Nanobody mutants against a YCII-related domain-containing protein

The target is a YCII-related domain-containing protein.

Target sequence: MKFMLSTNGSQQDYDGMGGKAGGEPAWTAGEFSAMVEFMTRFNKSLEESGELVETRGLAGPVHTRRVSGLKDGVPVVTDGPYAETQEVLAGYWVVECDGIDRATEIAAELCRCPGPAHVAEKGYIDVRPIQEAAGDML

Starting nanobody, numbered sequentially rather than by an antibody scheme: EVQLVESGGGLVQPGGSLTLSCAASGSPVRFATNAWYRQAPGKKRELVAGIFISGGTLYMDSVKGRFTISRDNAKNSVYLQMNSLRAEDTAVYYCAALLVFGFMLVYWGQGTLVTVSS

Modelled complex:
Amino acid sequence: MKFMLSTNGSQQDYDGMGGKAGGEPAWTAGEFSAMVEFMTRFNKSLEESGELVETRGLAGPVHTRRVSGLKDGVPVVTDGPYAETQEVLAGYWVVECDGIDRATEIAAELCRCPGPAHVAEKGYIDVRPIQEAAGDML
Amino acid sequence: EVQLVESGGGLVQPGGSLTLSCAASGSPVRFATNAWYRQAPGKKRELVAGIFISGGTLYMDSVKGRFTISRDNAKNSVYLQMNSLRAEDTAVYYCAALLVFGFMLVYWGQGTLVTVSS
């Protein structure tokens, strides 16, 4: 079965990741290295178990367009950033595994990723089954 | 696919200077946190410098004041200016791109050798 593990972030979350040019860094070099090392091991572990189908990260709300339908055949489009606290999909993993209990274990491992306290306190992972059109029902 | 190609490595004397370049393709560098790592023979790969999407930078302690990371969005490239080079800076230098919030994806270049010898 396939599952999407997803993270969400607001423009405020994205702005907080790196600090500002000329300002204090949002991360120590040690924190940055620990996060990169964790993510490298996490993704490699899923590849080696054959459970990783794909993973992607997405740009923040400032780079986002929302299409809210059509008016007289013309798309209704709004640009980000939206409210500073409004979240958008930030990234995802698609995993293939035996069931939702295993997908939940994978998401729980991902929650162990080290980082600054203000990033770690806000994080959550949604675990959603992926349905295929005809294949899953046949 | 994101591709990273390092260049600018070579042989240099102690106290010399060198500029490393990393040409990116498949994704704009402005959408990534970019980093330089290095690996000396028999040692683990270590972070040298990072530049975040915001433009904020960080450096390992041993290179602060000697090395400068920078990014040119128009050329889709990342640079490492290395000054006051020392023998212990000898390593293969790798460009890395860390795409997105939470650094879910890390892409690596093939590396460029820097040799500092008297």
């Amino acid at each position: 079965m396939k599952f999407m593990l997803s993270t969400n972030g607001s423009q405020q979350d994205y702005d907080g990741m790196g600090g500002k040019a000329g300002g204090e860094p949002a991360w120590t070099a040690g924190e940055f290295s620990a996060m990169v090392e964790f993510m490298t091991r996490f993704n490699k572990s899923l590849e080696e178990s054959g459970e990783l189908v794909e993973t992607r990260g997405l740009a923040g709300p400032v780079h986002t367009r929302r299409v809210s339908g059509l008016k007289d055949g013309v798309p209704v489009v709004t640009d980000g950033p939206y409210a500073e606290t409004q979240e958008v999909l930030a990234g995802y993993w698609v995993v293939e595994c035996d069931g939702i209990d295993r997908a939940t274990e994978i998401a729980a491992e991902l929650c162990r990723c080290p980082g600054p306290a203000h990033v770690a306190e806000k994080g959550y992972i949604d675990v959603r089954p992926i349905q295929e059109a005809a294949g899953d029902m046949l | 696919e994101v591709q990273l190609v390092e260049s600018g490595g070579g042989l240099v004397q102690p106290g010399g200077s060198l500029t490393l370049s990393c040409a990116a393709s498949g994704s704009p560098v402005r959408f990534a946190t970019n980093a330089w790592y290095r690996q000396a023979p028999g040692k683990k790969r270590e972070l040298v410098a990072g530049i975040f999407i915001s433009g904020g930078t960080l450096y390992m302690d041993s290179v602060k004041g000697r090395f400068t990371i920078s990014r040119d969005n128009a050329k889709n490239s990342v640079y490492l200016q290395m000054n006051s080079l020392r023998a212990e800076d000898t390593a293969v230098y790798y460009c890395a791109a860390l795409l997105v919030f939470g650094f879910m994806l890390v892409y690596w270049g093939q590396g460029t050798l820097v040799t500092v010898s008297s």

All structures and binding outcomes here are computed predictions, not measurements.

The first mutant is R30S/S54N. Binder Arg30, in CDR1, has no stable contact, while Ser54, in CDR2, hydrogen-bonds to the backbone of target Gly18 and Gly19. The model suggests that the pair leaves affinity higher than before, and it becomes the parent sequence. Ser30 grazes target His63, and binder Phe31 picks up target Ala59. Asn54 bonds to the backbone of target Asp15 and Gly19 and rests against Asp15. The longer amide may span this stretch of backbone better, though neither mutation is tested alone.

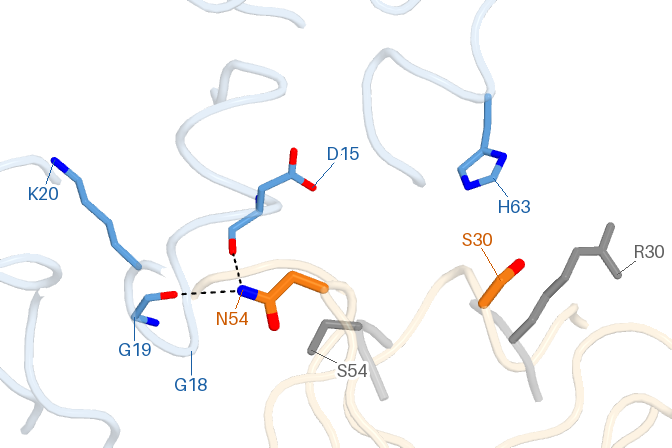
S54N and R30S near target Asp15, Gly19 and His63, with old side chains gray, new ones orange and target residues blue. Only one of the repeated predictions is pictured each time, with dashes for its possible hydrogen bonds; the text follows the consensus of the predictions, so the two can differ.

T33I/L98Y/F103Y/L105Q alters CDR1 and CDR3. Binder Thr33 touches target Phe32, and Leu98 touches Phe32 and Val36. Phe103 lies against target Met17, Trp27, Phe32 and Met35, while Leu105 skims Thr55 to Gly57. In predicted binding, this mutant is inferior to the parent sequence and is dropped. Ile33 and Tyr98 keep the same partners, and Gln105 loses contact. Tyr103 shifts to target Met39, its backbone bonding to Asn43. Added polarity may suit this hydrophobic surface poorly.

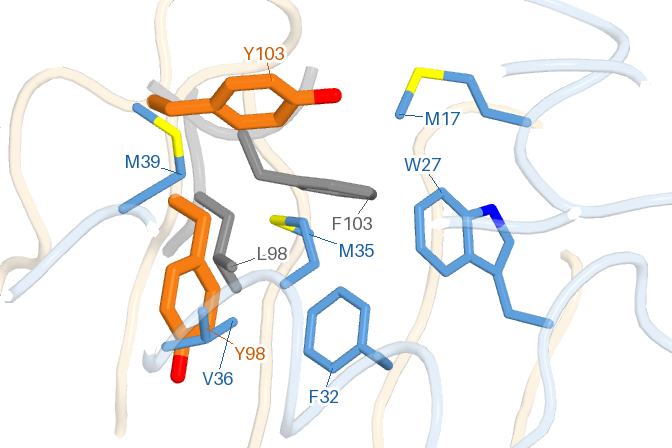
F103Y and L98Y with target Met17, Trp27, Phe32, Met35, Val36 and Met39.

N54G/F103G removes the amide that bonds to target Asp15 and Gly19, along with the ring lying among Met17, Trp27, Phe32 and Met35. With both gone, recognition of the target is predicted to continue about unaltered, and the parent sequence stays. Gly54 only brushes target Tyr14 and Asp15, but the Gly103 backbone bonds to Asn43 and Thr55. Binder Val100 gains target Phe32 and Met35, while framework Leu47 loses Phe32. A resettled CDR3 may offset the losses.

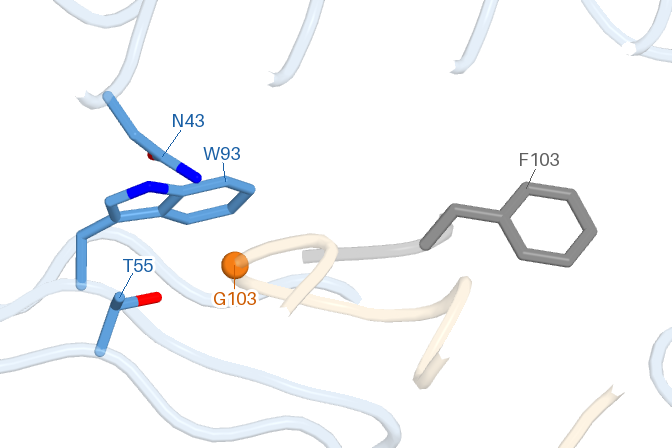
F103G near target Asn43, Thr55 and Trp93, with the old binder laid onto the mutant's pose.

F31Y adds a hydroxyl to the CDR1 ring that rests on target Ala59 and His63. In this variant, modelled binding is about as strong as in the parent sequence, which is retained. Tyr31 meets the same residues, so the hydroxyl seems to add little.

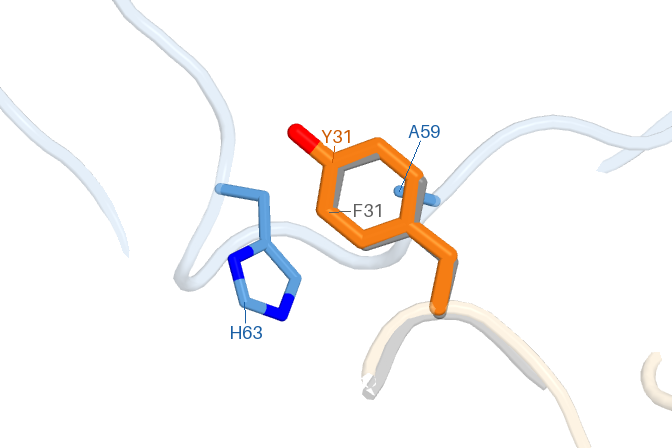
F31Y beside target Ala59 and His63.

A35V/F52Q/G102V/F103I involves all three loops. Binder Ala35 grazes target Phe32, and Gly102 grazes Met17, Met35 and Met39. Phe52 covers target Met17, Gly18, Trp27 and Phe32, a patch it largely shares with Phe103. The model suggests that affinity ends up far lower, and the set is discarded. Neither new valine holds a contact, and Ile103 meets target Met35, Val36 and Met39. Gln52 loses Trp27 but keeps its other partners and bonds to the backbone of Met17 and Gly18. Losing the ring at 52 or the flexibility of Gly102 could be responsible.

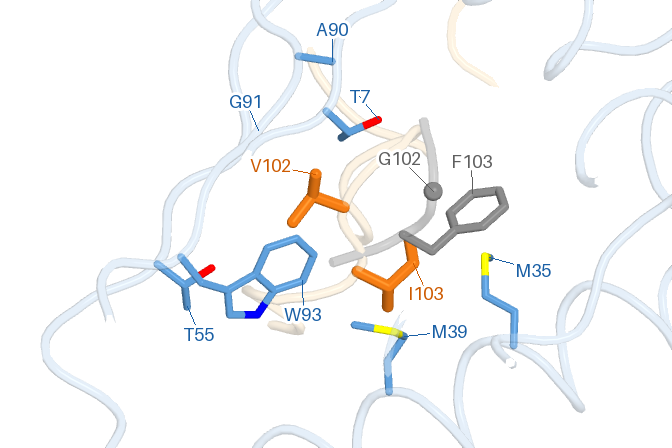
F103I and G102V with target Met35, Met39, Thr55 and Trp93.

F52L changes only the CDR2 ring lying on target Met17, Gly18, Trp27 and Phe32. For binding the target, it is predicted to be inferior to the parent sequence, so Phe52 stays. Leu52 keeps those partners except Trp27. Since leucine is also hydrophobic, the patch probably prefers the broad, flat shape of a ring.

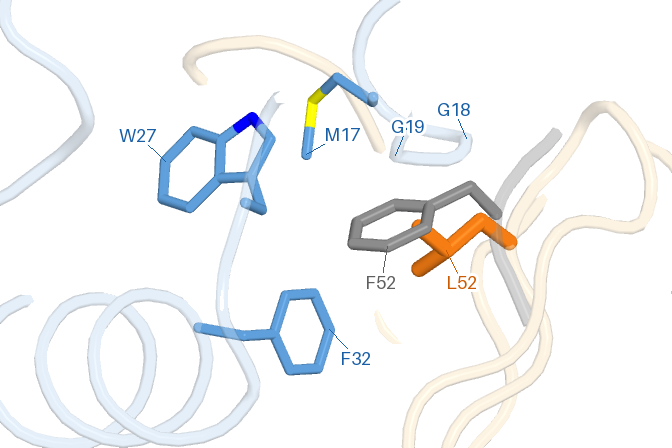
F52L with target Met17, Gly18, Trp27 and Phe32.

F52R/N54T/L58V/F103V replaces both binder rings on that patch, the asparagine that bonds to target Asp15 and Gly19, and CDR2 Leu58, which touches target Ala29 and Phe32. Should these mutations be made, recognition is expected to deteriorate sharply, and none is kept. The model cannot place this binder reliably, so its contacts are unknown. A charged arginine on the hydrophobic patch is one plausible cause.

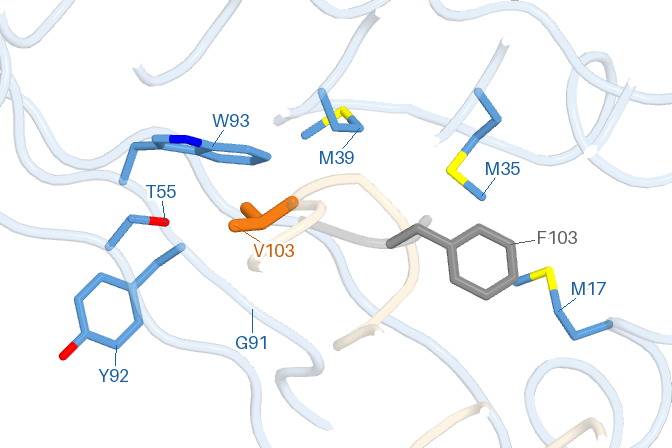
F103V near target Met17, Met35, Met39 and Trp93, with the mutant laid onto the earlier pose.

F52V/L98D alters two binder residues that meet target Phe32, with Phe52 also reaching Met17, Gly18 and Trp27, and Leu98 reaching Val36. In this variant, computed binding is far weaker than in the parent sequence, which stands. No dependable binding arrangement emerges. Valine is probably too small to replace the ring, and aspartate would be costly to bury against nonpolar side chains, but the two effects cannot be separated.

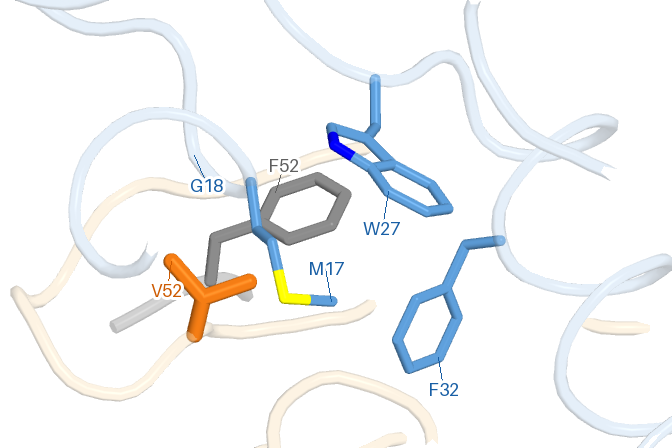
F52V with target Met17, Gly18, Trp27 and Phe32.

F52I/N54D/V100R/M104T changes the ring on target Met17 and Phe32, the amide at Asp15, and two CDR3 residues. Val100 touches target Gly57, while Met104 touches Met39, Gly91 and Trp93 and bonds through its backbone to Asn43. The model suggests a large fall in affinity, and the mutant is set aside. Its position on the target is uncertain. Besides the loss of the ring, Asp54 may repel target Asp15, and Arg100 may fit poorly in mostly nonpolar surroundings.

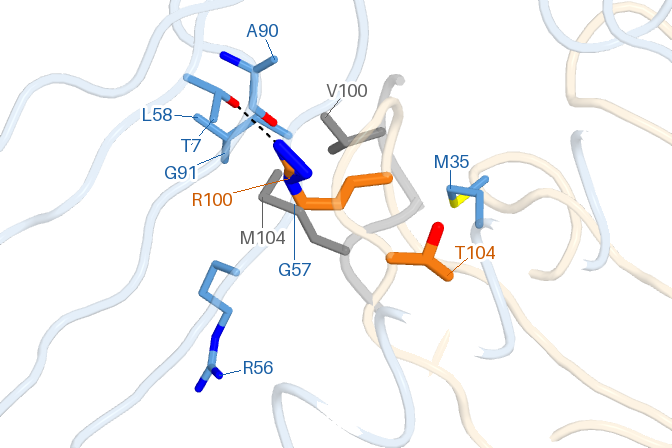
V100R and M104T near target Met35, Arg56, Gly57 and Gly91.

F31N/V106Y replaces the ring on target Ala59 and His63 and a CDR3 valine that skims target Val36 and Thr40. As a binder, the mutant is predicted to be inferior to the parent sequence and is not adopted. Asn31 loses Ala59 and only grazes His63, while Tyr106 settles against Val36. The lost CDR1 packing may outweigh that gain, although the tyrosine could carry its own cost.

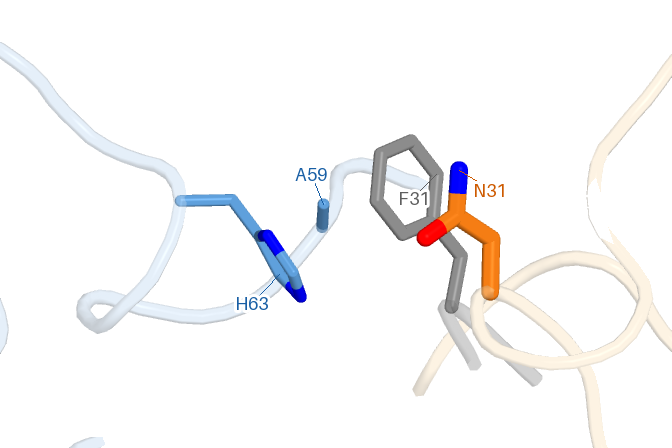
F31N beside target Ala59 and His63.

L58T puts a small polar residue where binder Leu58 touches target Ala29 and Phe32. With this mutation, recognition is predicted to improve, and it joins the parent sequence. Thr58 gives up Phe32 but stays on Ala29 and hydrogen-bonds to the backbone of target Trp27 and Ala29. Binder Leu47 also gains target Ser33. Pairing a hydroxyl with accessible backbone likely explains the benefit.

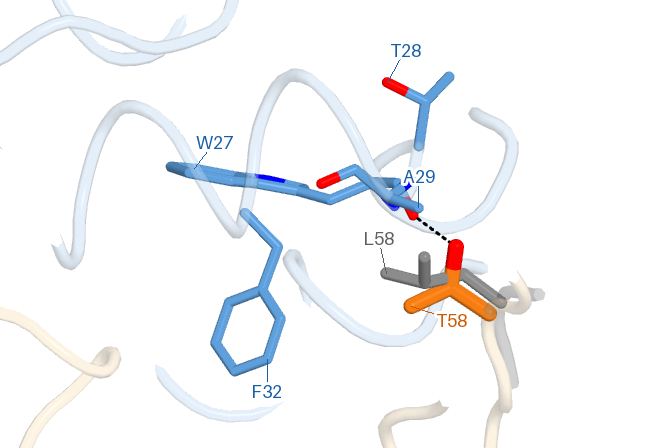
L58T with target Trp27, Thr28, Ala29 and Phe32.

S30A/N54S changes the serine that grazes target His63 and the asparagine that bonds to Asp15 and Gly19 and now rests on both Asp15 and Gly18. In this variant, modelled binding is weaker than in the parent sequence, which is kept. Ala30 still grazes His63, whereas Ser54 touches Asp15 without the hydrogen bonds. This points to the shorter side chain at 54, without isolating it.

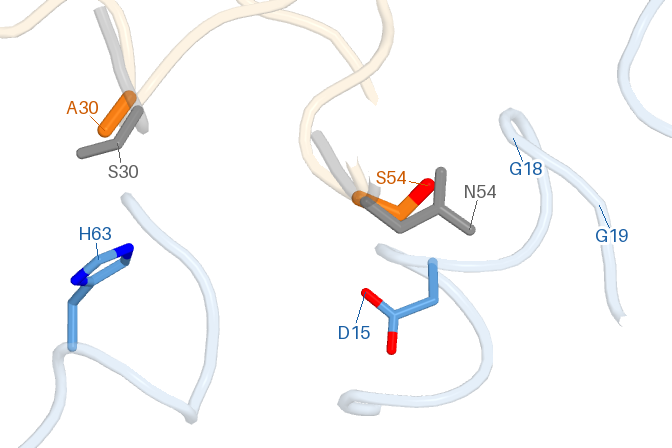
N54S and S30A near target Asp15, Gly18, Gly19 and His63.

S30T/A35L/F103V/L105M acts on a parent sequence whose contacts have shifted. Binder Ser30 still brushes target His63, but Ala35 now rests on Phe32, Phe103 on Thr7, Met39 and Trp93, and Leu105 on Thr55. In predicted binding, the mutant falls below the parent sequence and is dropped. Thr30 and Leu35 keep the same partners. Val103 meets target Arg56, Gly57 and Gly91 to Trp93, Met105 moves to Arg56, and binder Leu47 loses Ser33. These contacts do not clearly explain the decline.

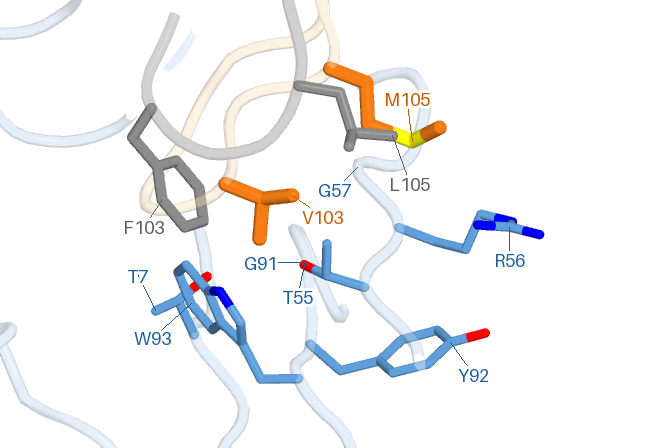
F103V and L105M with target Thr55, Arg56, Gly57, Tyr92 and Trp93.

F31D/F52N/T57S/G102R replaces the ring on target Ala59 and His63 and the ring now on Met17, Gly18 and Phe32. Binder Thr57, in CDR2, lightly touches target Ala26, and Gly102 skims Met17, Met35 and Met39. Should all four be made, recognition is expected to deteriorate greatly, so the parent sequence stays. The model finds no convincing placement. Two packing rings become polar and a bulky charge replaces glycine beside the methionines, any of which could disrupt the fit.

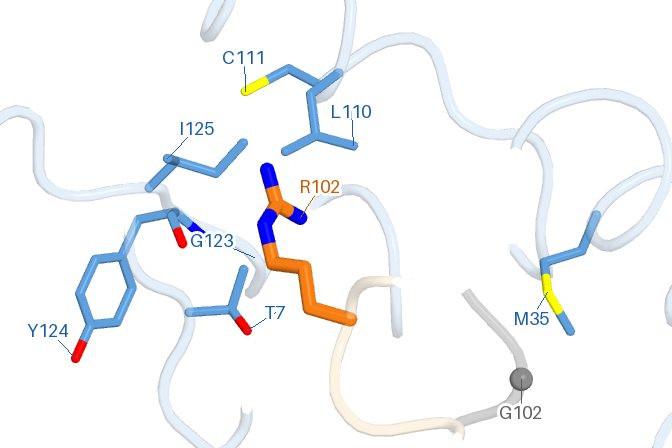
G102R near target Thr7, Met35, Leu110 and Tyr124, with the mutant laid onto the earlier pose.

T58I/L99A/F103T/V106I changes the threonine bonded to target Trp27 and Ala29, plus three CDR3 residues. Leu99 grazes the target's Leu58, Phe103 lies on Thr7, Met39 and Trp93, and Val106 skims Val36 and Thr40. The model suggests that affinity is higher than before, and this becomes the parent sequence. Ile58 trades the hydrogen bonds for packing against target Phe32 as well as Ala29. Ala99 has no stable contact, Ile106 behaves like the valine, and Leu47 loses target Ser33. Thr103 hydrogen-bonds to target Thr55 and lies against Arg56, Gly57 and Trp93. Binder Val100 gains target Phe32 and Met35, and Met104 gains Met35. Val100 made the same gains in N54G/F103G, so a small residue at 103 may let CDR3 seat more closely, though the credit belongs to the whole set.

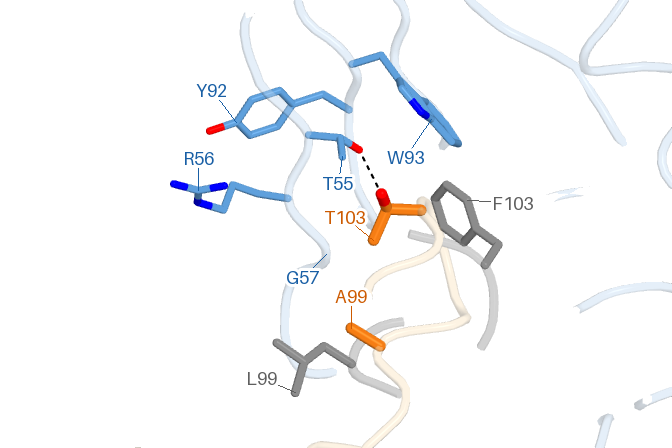
F103T and L99A near target Thr55, Arg56, Gly57 and Trp93, with the old binder laid onto the mutant's pose.

L98M lengthens the CDR3 side chain that touches target Phe32 and Val36. In this variant, computed binding is about as strong as in the parent sequence, so Leu98 remains. Met98 meets the same pair, suggesting that either flexible hydrophobic side chain serves.

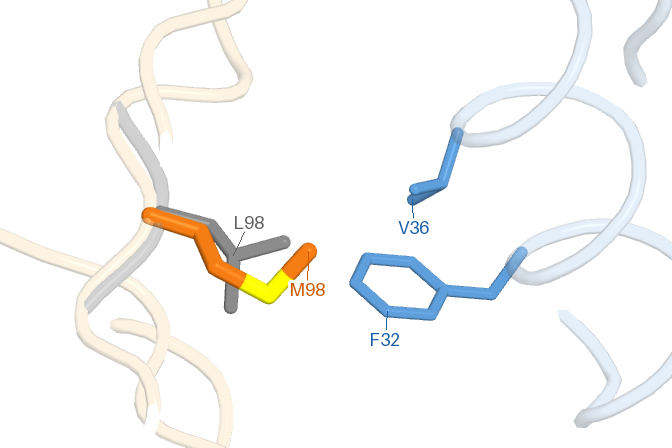
L98M beside target Phe32 and Val36.

The best design overall carries R30S/S54N/L58I/L99A/F103T/V106I relative to the start. It is predicted to bind far better than the starting nanobody, and its interface is modelled with confidence.

Final sequence: EVQLVESGGGLVQPGGSLTLSCAASGSPVSFATNAWYRQAPGKKRELVAGIFINGGTIYMDSVKGRFTISRDNAKNSVYLQMNSLRAEDTAVYYCAALAVFGTMLIYWGQGTLVTVSS

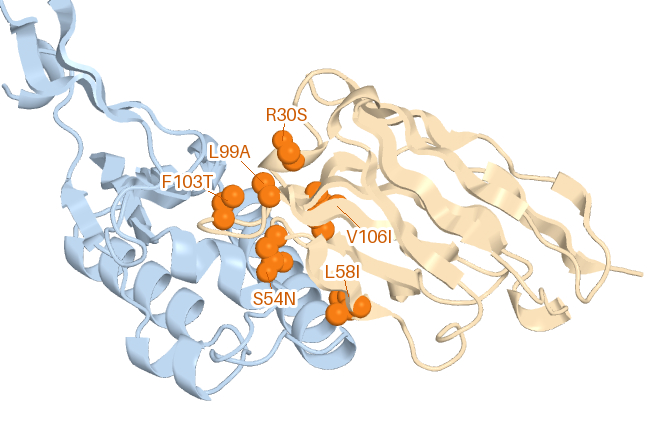
The final complex, with the target pale blue, the binder pale orange and side chains that differ from the start as orange spheres.

The predictions favor a binder that covers the target's hydrophobic helical surface, formed by Met17, Phe32, Met35, Val36 and Met39. Binder Thr33, Leu47, Phe52, Ile58, Leu98, Val100 and Met104 provide that cover. Phenylalanine is preferred at 52, where every mutant with a replacement fares worse, though only leucine is tested alone. Position 98 accepts leucine or methionine, and position 31 accepts phenylalanine or tyrosine against target Ala59 and His63. Binder Phe101, never varied, lies against target Gly9, Asp13, Tyr14 and Ala90, and Leu105 against Thr55 and Arg56.

Neutral polar groups are favored where they find hydrogen-bond partners, as binder Asn54 does in the backbone of target Asp15 and Gly19, and Thr103 does in target Thr55. Position 58 can use threonine to reach target backbone or, alongside the CDR3 mutations, isoleucine to pack. The backbones of binder Gly102 and Met104 bond to target Tyr92 and Asn43, respectively. On the less certain evidence of combined mutations, the predictions argue against replacing Gly102, removing the ring at 31, or placing charged residues at 31, 52, 54, 98, 100 or 102.